Antibody mutations against a stress-response A/B barrel protein

The target is a bacterial stress-response A/B barrel domain-containing protein.

Target sequence: MITHIVMWRLKDENKEANKLEIKRLLEDLKGKIEVLESIAVSFNDPQSDPKNFEVILHTTFKNLQDLDIYAKHPEHLKVVDFIKSVVTERVAIDY

Starting antibody Fv, with heavy (H:) and light (L:) chains each numbered sequentially: VH: QVQLVQSGAEVKKPGSSVKVSCKASGYTFSDYHIHWVRQAPGQGLEWMGEIFPRYSLTDYNQRFKGRVTITADESTSTAYMELSSLRSEDTAVYYCARVNYLLPGALDIWGQGTLVTVSS VL: DIVMTQTPLSLSVTPGQPASISCRSSQSLLDFDGYRSLHWYLQKPGQSPQLLIYEASNRASGVPDRFSGSGSGTDFTLKISRVEAEDVGVYYCMQLVQPPRTFGQGTKLEIK

Here is the predicted structure of the unmutated complex.
């Protein structure tokens, strides 16, 4: 099993609306991408350190090959295009 | 067929404004960024800005200092670029182009170009 | 701003001979997803630019396999293995890593 974690910081403009749209778009990938076993998006707690990353994606896959299929999937690429237009930073880890 | 069709050539006086249209067909307009790129006579390509129509998300080249406004009308599948306070150096061919998210970051379809001539 | 520098700015080639165009960026064109956000365009005389190579090395649909792209980081190359008369025009590299999006100055290819 491979766990794929991504965190983002957003641009200041329309931040709260964009966080919700990232969550909607990413979680809608469930059922569209067969290799995607689980997906969940969560936000930094409003009472936590505002310097933390603001959005977290948690996904799971059978192996690294399936992660690559997900990464290159047309439905995922469409969502990535939106995310790139509203974020300033991205970090990721696979384990 | 995916295509972008631009409005016709314009002749303008210094200090006026121009609004160029870019009508898309053959694809879901709201899902793809539209960029505006200009080319002065005998010169290279210069990026002016972009819009994501579904969200009306814009970004502009700061060299235009707020003279450029990019908009989109989803109901007509048309993007617009308005350039104000025109100068003679704004004489150029203005292109719209679509970013294809399946070819990450690539401008895969270009309009035919619109010549804007600014003469005193 | 990311500065894109093309060399040479002009190239005159005998038909059937190879051609090579360099594009150098002032900073890495690796986006945070690990893709090389460097694209090549050809503008034939009197035409709009057309996509030739995307993500440094992938040919766009309908582009002959005599065209190839390579490179990473800040240093990229477009090669034409055998130049044909229809290859005449101006070649541009472009980055879409960050705004403002920027082009190289262009390389004019002519037939001797």
């Amino acid at each position: 099993m491979i766990t794929h974690i991504v965190m983002w910081r957003l641009k200041d403009e329309n931040k709260e609306a964009n966080k919700l749209e990232i969550k909607r778009l990413l979680e809608d990938l469930k059922g569209k991408i067969e290799v995607l076993e689980s997906i969940a998006v969560s936000f930094n707690d409003p009472q936590s350190d505002p310097k933390n990353f603001e959005v977290i994606l948690h996904t799971t896959f059978k192996n690294l090959q399936d992660l690559d299929i997900y990464a290159k999937h047309p439905e995922h690429l469409k969502v990535v295009d939106f995310i790139k237009s509203v974020v300033t930073e991205r970090v990721a880890i696979d384990y | 067929q995916v295509q972008l069709v631009q409005s016709g050539a314009e002749v303008k006086k210094p200090g006026s404004s121009v609004k160029v249209s870019c009508k898309a067909s053959g694809y879901t307009f709201s899902d793809y960024h539209i960029h505006w790129v200009r080319q002065a006579p005998g010169q290279g390509l210069e990026w002016m800005g972009e819009i994501f129509p579904r969200y009306s998300l814009t970004d502009y080249n700061q060299r235009f200092k707020g003279r450029v406004t990019i908009t989109a009308d989803e109901s007509t599948s048309t993007a617009y670029m308005e350039l104000s306070s025109l100068r003679s150096e704004d004489t150029a061919v203005y292109y719209c182009a679509r970013v294809n998210y399946l070819l990450p970051g690539a401008l895969d379809i270009w309009g035919q170009g619109t010549l804007v001539t600014v003469s005193s | 701003d990311i500065v894109m520098t093309q060399t040479p700015l002009s190239l005159s080639v005998t038909p059937g001979q190879p051609a090579s165009i360099s594009c150098r960026s002032s900073q890495s064109l690796l986006d945070f997803d690990g893709y090389r956000s460097l694209h090549w365009y050809l503008q034939k005389p009197g035409q709009s630019p057309q996509l030739l190579i995307y993500e440094a090395s992938n040919r766009a649909s309908g582009v002959p396999d005599r065209f190839s792209g390579s490179g990473s980081g800040t240093d990229f190359t477009l090669k034409i293995s055998r130049v044909e008369a229809e290859d005449v025009g101006v070649y541009y590299c472009m980055q879409l890593v960050q705004p403002p999006r920027t082009f190289g100055q262009g390389t004019k290819l002519e037939i001797k």

All structures and binding changes here are computed predictions, unconfirmed by measurement.

Step 1. How should L:D33Y rank against the starting design in binding? Prediction: far above it. In CDR-L1, aspartate forms salt bridges with target K84 and R90. Tyrosine instead packs against both, reaches target V80 and hydrogen-bonds to W8, suggesting that filling this site matters more than pairing its charges. The variant becomes the current lead.

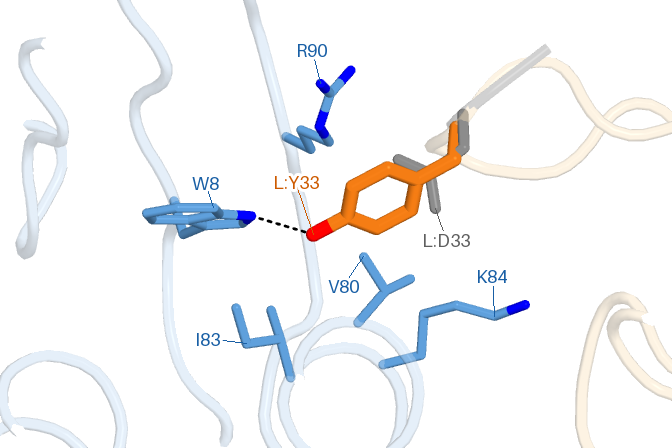
L:D33Y among target W8, V80, K84 and R90, with the old side chain gray, the new one orange and target residues blue. The close-ups each come from a single predicted structure, whose polar contacts are dashed; the text goes by what most predictions agree on, which may be fewer bonds.

Step 2. Does the binder attach better after L:F32Y? Prediction: no, less well. The CDR-L1 phenylalanine lies along target V87 through R90. Tyrosine adds a hydrogen bond to the V87 backbone but leaves T88 and E89, so accommodating the hydroxyl may cost more than it returns. Phenylalanine stays.

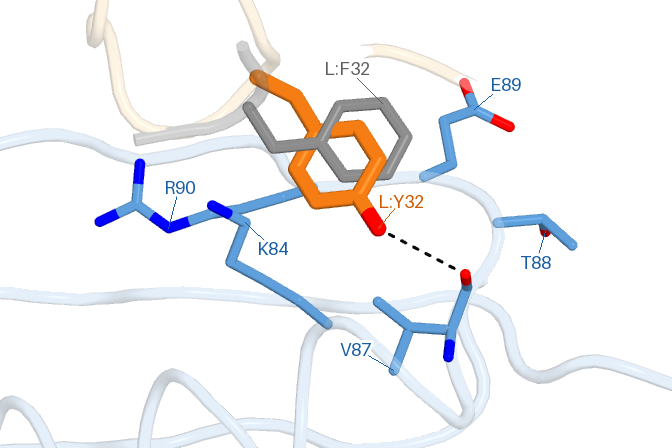
L:F32Y beside target V87, T88, E89 and R90.

Step 3. Gain, loss or no change from H:Y55L with H:L102I? Prediction: a large loss. In CDR-H2, H:L55 still meets target E21 and F82 and adds A17, but lacks tyrosine's hydrogen bond to E21. In CDR-H3, H:I102 loses target P74. Elsewhere, H:L57 leaves target F82, while H:D31 pairs with target R24 but approaches the like-charged E21. Either mutation could be responsible, and neither is kept.

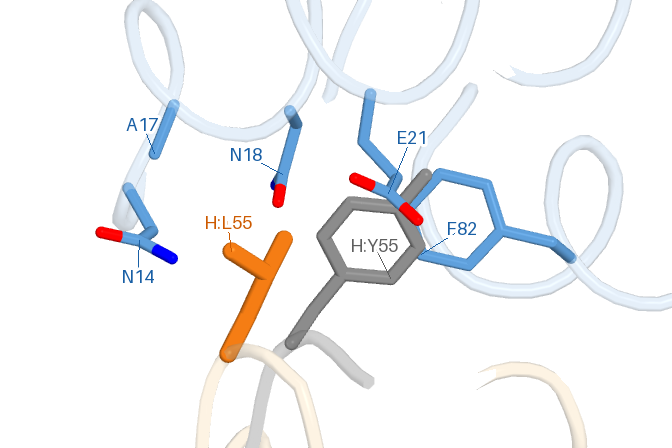
H:Y55L near target A17, E21 and F82, with the old binder laid onto the new pose.

Step 4. Where does L:F32K rank against the current lead? Prediction: far below. Of the target stretch V87 through R90, lysine touches only R90, without the former backbone hydrogen bond. L:Y33 also loses its bond to target W8. Reduced packing and a positive charge beside arginine probably both hurt, and the lead stands.

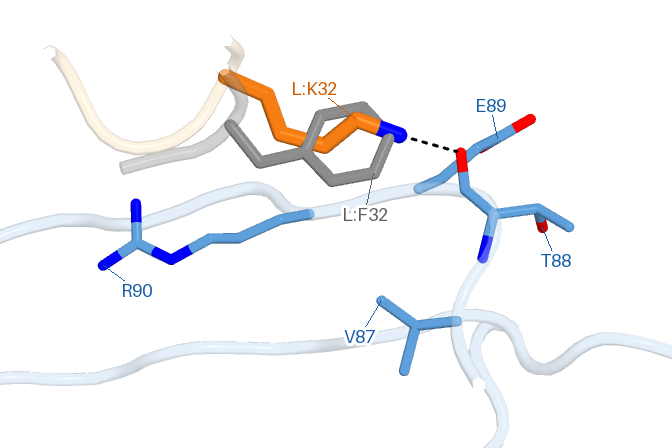
L:F32K beside target V87 through R90.

Step 5. Is attachment better after H:Y101M? Prediction: no, much worse. The CDR-H3 tyrosine spans L77, K78 and D81 on a target helix, whereas methionine meets only K78. A flexible chain seems a poor substitute for the broad ring, which is retained.

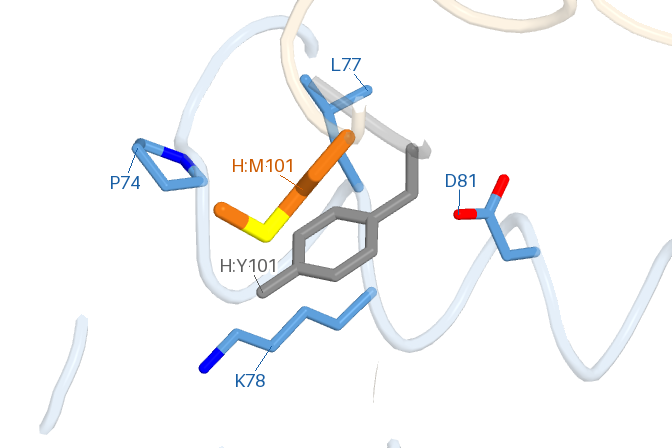
H:Y101M beside target L77, K78 and D81.

Step 6. Gain, loss or no change from H:F52L with L:Y33F? Prediction: essentially no change. In CDR-H2, leucine only grazes target F82, where phenylalanine packed. L:F33 gives up the hydrogen bond to target W8 but adds I83. Meanwhile H:L57 reaches target V86, and H:D59 pairs with target K11. These shifts may cancel, and the lead is unchanged.

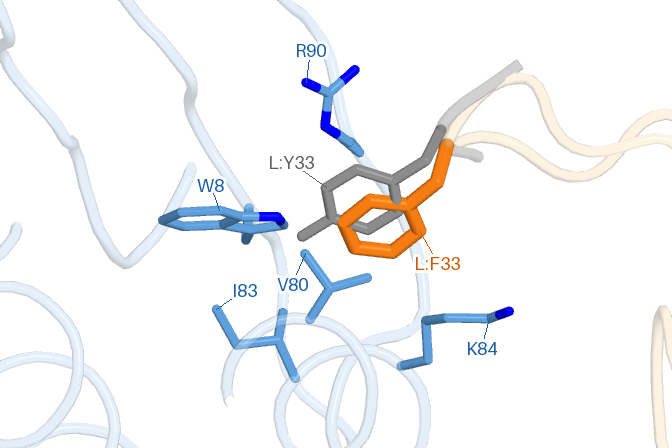
L:Y33F among target W8, V80, I83, K84 and R90.

Step 7. How should H:F52L with L:F32L rank against the current lead? Prediction: above it. This time H:L52 maintains packing with target F82. L:L32 covers target E89 and R90 but loses V87, T88 and the backbone hydrogen bond. The contacts do not explain the improvement, and neither mutation is tested alone. Both enter the lead.

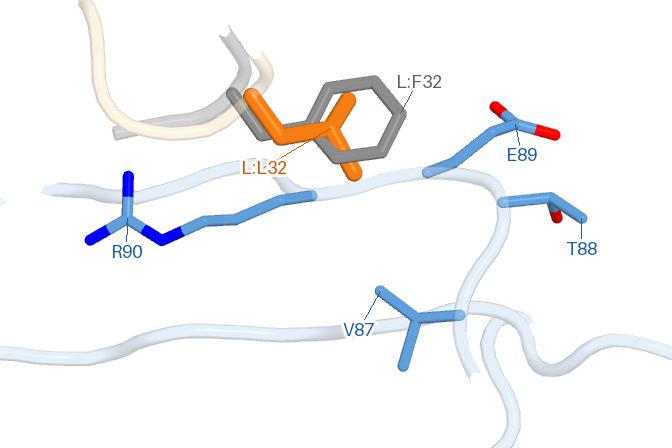
L:F32L beside target V87 through R90.

Step 8. Does the binder attach better with H:D31Q and H:Y101H? Prediction: no, far less well. In CDR-H1, neutral glutamine forfeits the salt bridge to target K78. H:H101 still touches target L77, K78 and D81 with its smaller ring, while H:R54 approaches the like-charged target R24. Poorer electrostatics may contribute, though the mutations cannot be separated. Both are dropped.

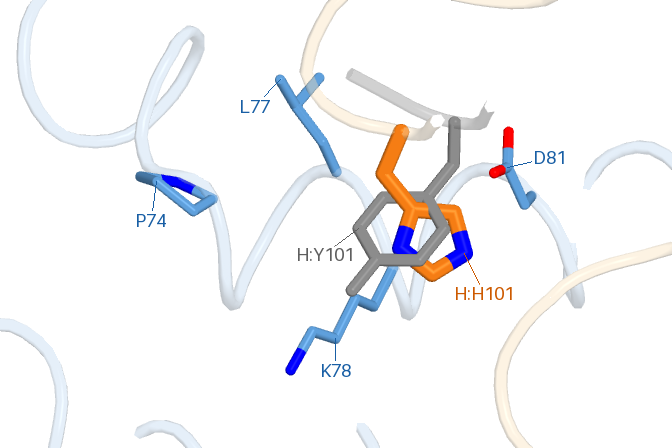
H:Y101H beside target L77, K78 and D81.

Step 9. Gain, loss or no change from H:H33Q with H:P104Y? Prediction: no appreciable change. In CDR-H1, glutamine preserves histidine's hydrogen bond to target D81, though not the one to S85. In CDR-H3, proline skims target K84 and tyrosine merely brushes K72 and L77, so the ring apparently finds little to hold. The lead stands.

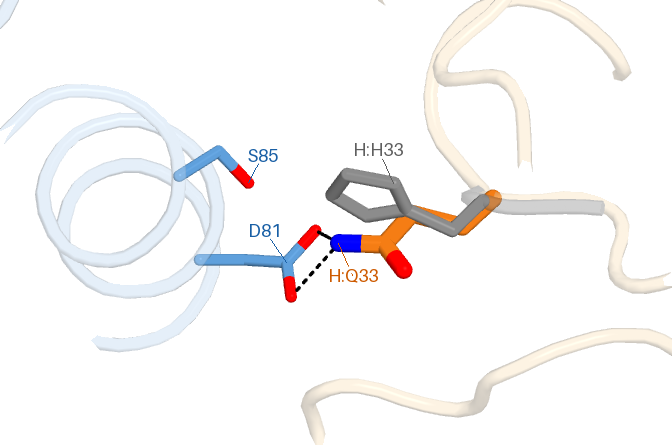
H:H33Q beside target D81 and S85.

Step 10. Where does H:P104K with L:L32W rank against the current lead? Prediction: far below. The variant cannot be placed reliably, so its contacts are unknown. Tryptophan might crowd the site where leucine meets target E89 and R90, or removing proline might loosen CDR-H3. Neither is kept.

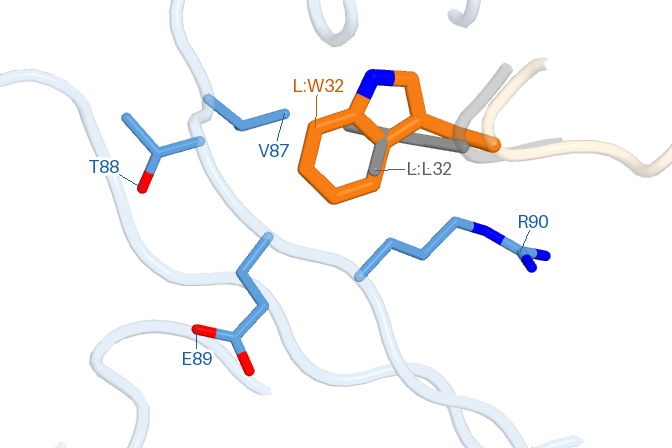
L:L32W with target V87 through R90.

Step 11. Is attachment better after H:Y101P with L:Y33F? Prediction: no, it is worse. Proline retains target K78 and D81 but loses L77, and the salt bridge from H:D31 to target K78 disappears. L:F33 again trades the bond to target W8 for contact with I83. A looser hold on the helix is one plausible cause, and both tyrosines stay.

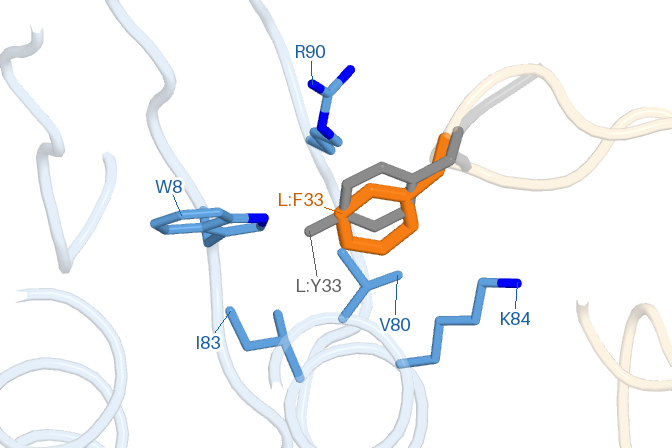
L:Y33F with target W8, V80, I83, K84 and R90.

Step 12. Gain, loss or no change from H:D31W with L:D31W? Prediction: a large loss. In the lead, these aspartates pair with target K78 and K84, respectively. Tryptophans remove both charges and add bulk, a likely penalty, although no dependable pose is available to show it. The aspartates remain.

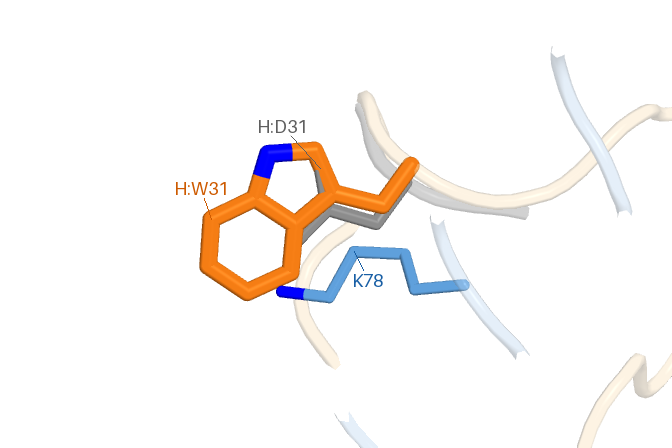
H:D31W near target K78, with the variant laid onto the earlier design's pose.

Step 13. How should H:H33Y with H:L57I rank against the current lead? Prediction: far below it. H:Y33 rests against target D81 without histidine's hydrogen bonds to D81 and S85. In CDR-H2, H:I57 meets target F82 instead of V86. New contacts, including a hydrogen bond from H:Y101 to target D81, apparently cannot compensate. The pair is discarded.

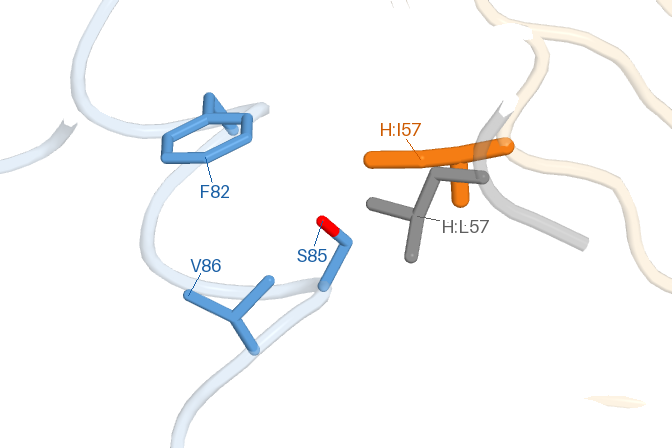
H:L57I near target F82, S85 and V86.

Step 14. Does the binder attach better after H:L102N? Prediction: no, far less well. Both side chains touch target P74, and L:L32 even gains a backbone hydrogen bond to target R90, so contacts alone do not explain the drop. Placing a polar amide against proline's nonpolar ring probably costs hydration without repayment. Leucine stays.

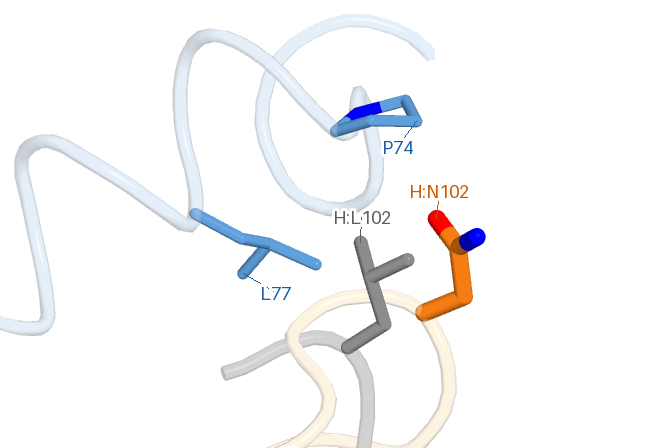
H:L102N beside target P74 and L77.

Step 15. Gain, loss or no change from H:H33K with H:V99A? Prediction: a gain. Lysine keeps the hydrogen bond to target S85 but not to D81, and alanine in CDR-H3 gives up valine's faint touch on D81. H:L102 now also reaches target L77, and L:L32 makes a backbone hydrogen bond to target R90. Positive charge near D81 and extra room may help the loops settle, but credit belongs to the pair. Both join the lead.

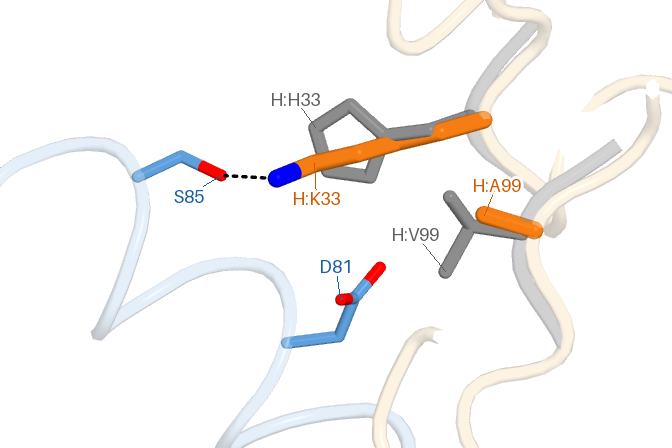
H:H33K and H:V99A near target D81 and S85.

Step 16. Where does H:L52N with H:L102F rank against the current lead? Prediction: below it. Asparagine loses target F82, and H:L57 leaves target S85, while H:F102 retains target P74 and L77. Lost packing in CDR-H2 may outweigh a new salt bridge between H:K33 and target D81, though the bulkier ring could also cost something. Both leucines remain.

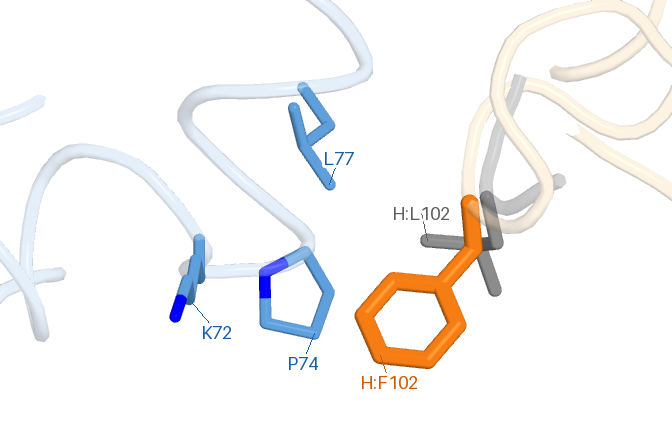
H:L102F near target K72, P74 and L77.

Step 17. Is attachment better after H:Y101T? Prediction: no, much worse. Threonine keeps target D81 but loses L77 and K78, and H:D31 no longer packs against K78. Like methionine, it seems unable to cover the helix as tyrosine does. The lead is unchanged.

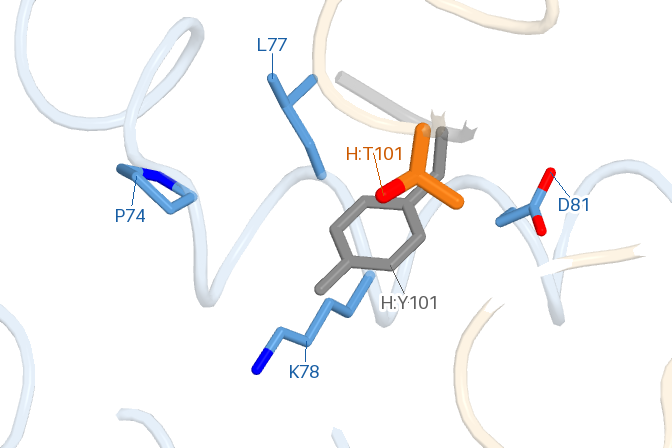
H:Y101T beside target L77, K78 and D81.

The best design is the lead from step 15, carrying H:H33K, H:F52L, H:V99A, L:F32L and L:D33Y. It is predicted to bind far better than the start, with a confidently modelled interface.

Final sequence: VH: QVQLVQSGAEVKKPGSSVKVSCKASGYTFSDYKIHWVRQAPGQGLEWMGEILPRYSLTDYNQRFKGRVTITADESTSTAYMELSSLRSEDTAVYYCARANYLLPGALDIWGQGTLVTVSS VL: DIVMTQTPLSLSVTPGQPASISCRSSQSLLDLYGYRSLHWYLQKPGQSPQLLIYEASNRASGVPDRFSGSGSGTDFTLKISRVEAEDVGVYYCMQLVQPPRTFGQGTKLEIK

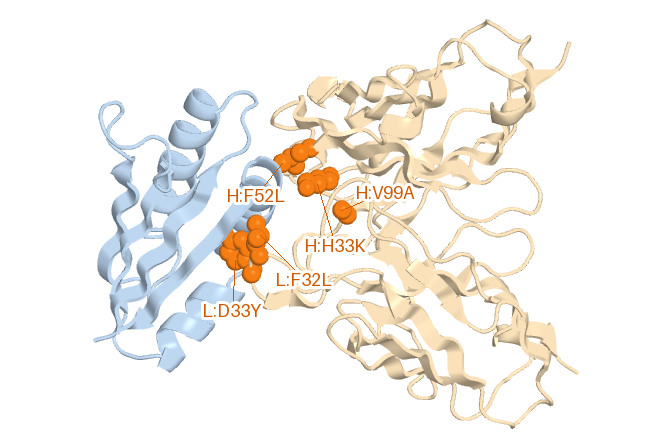
The final complex, with the target pale blue, the binder pale orange and side chains that differ from the start as orange spheres.

The predictions favor two aromatic anchors: L:Y33 against target W8, V80, K84 and R90, and H:Y101 across target L77, K78 and D81. Around them, they favor moderately sized nonpolar side chains, with H:L102 on target P74 and L77, H:L52 on F82, and L:L32 on E89 and R90, although the last two are supported only as a pair.

The favored polar arrangement sets H:D31, L:D31 and H:D59 opposite target K78, K84 and K11, respectively. It also includes H:Y55 bonding to target E21, and H:K33, accompanied by the small H:A99, bonding to target S85. The predictions argue against replacing H:Y101, or putting polar side chains in place of H:L102 or L:L32. With less certainty, because those mutations come in pairs, they also discourage removing the aspartates that face target K78 and K84 or introducing tryptophan into CDR-H1 and CDR-L1.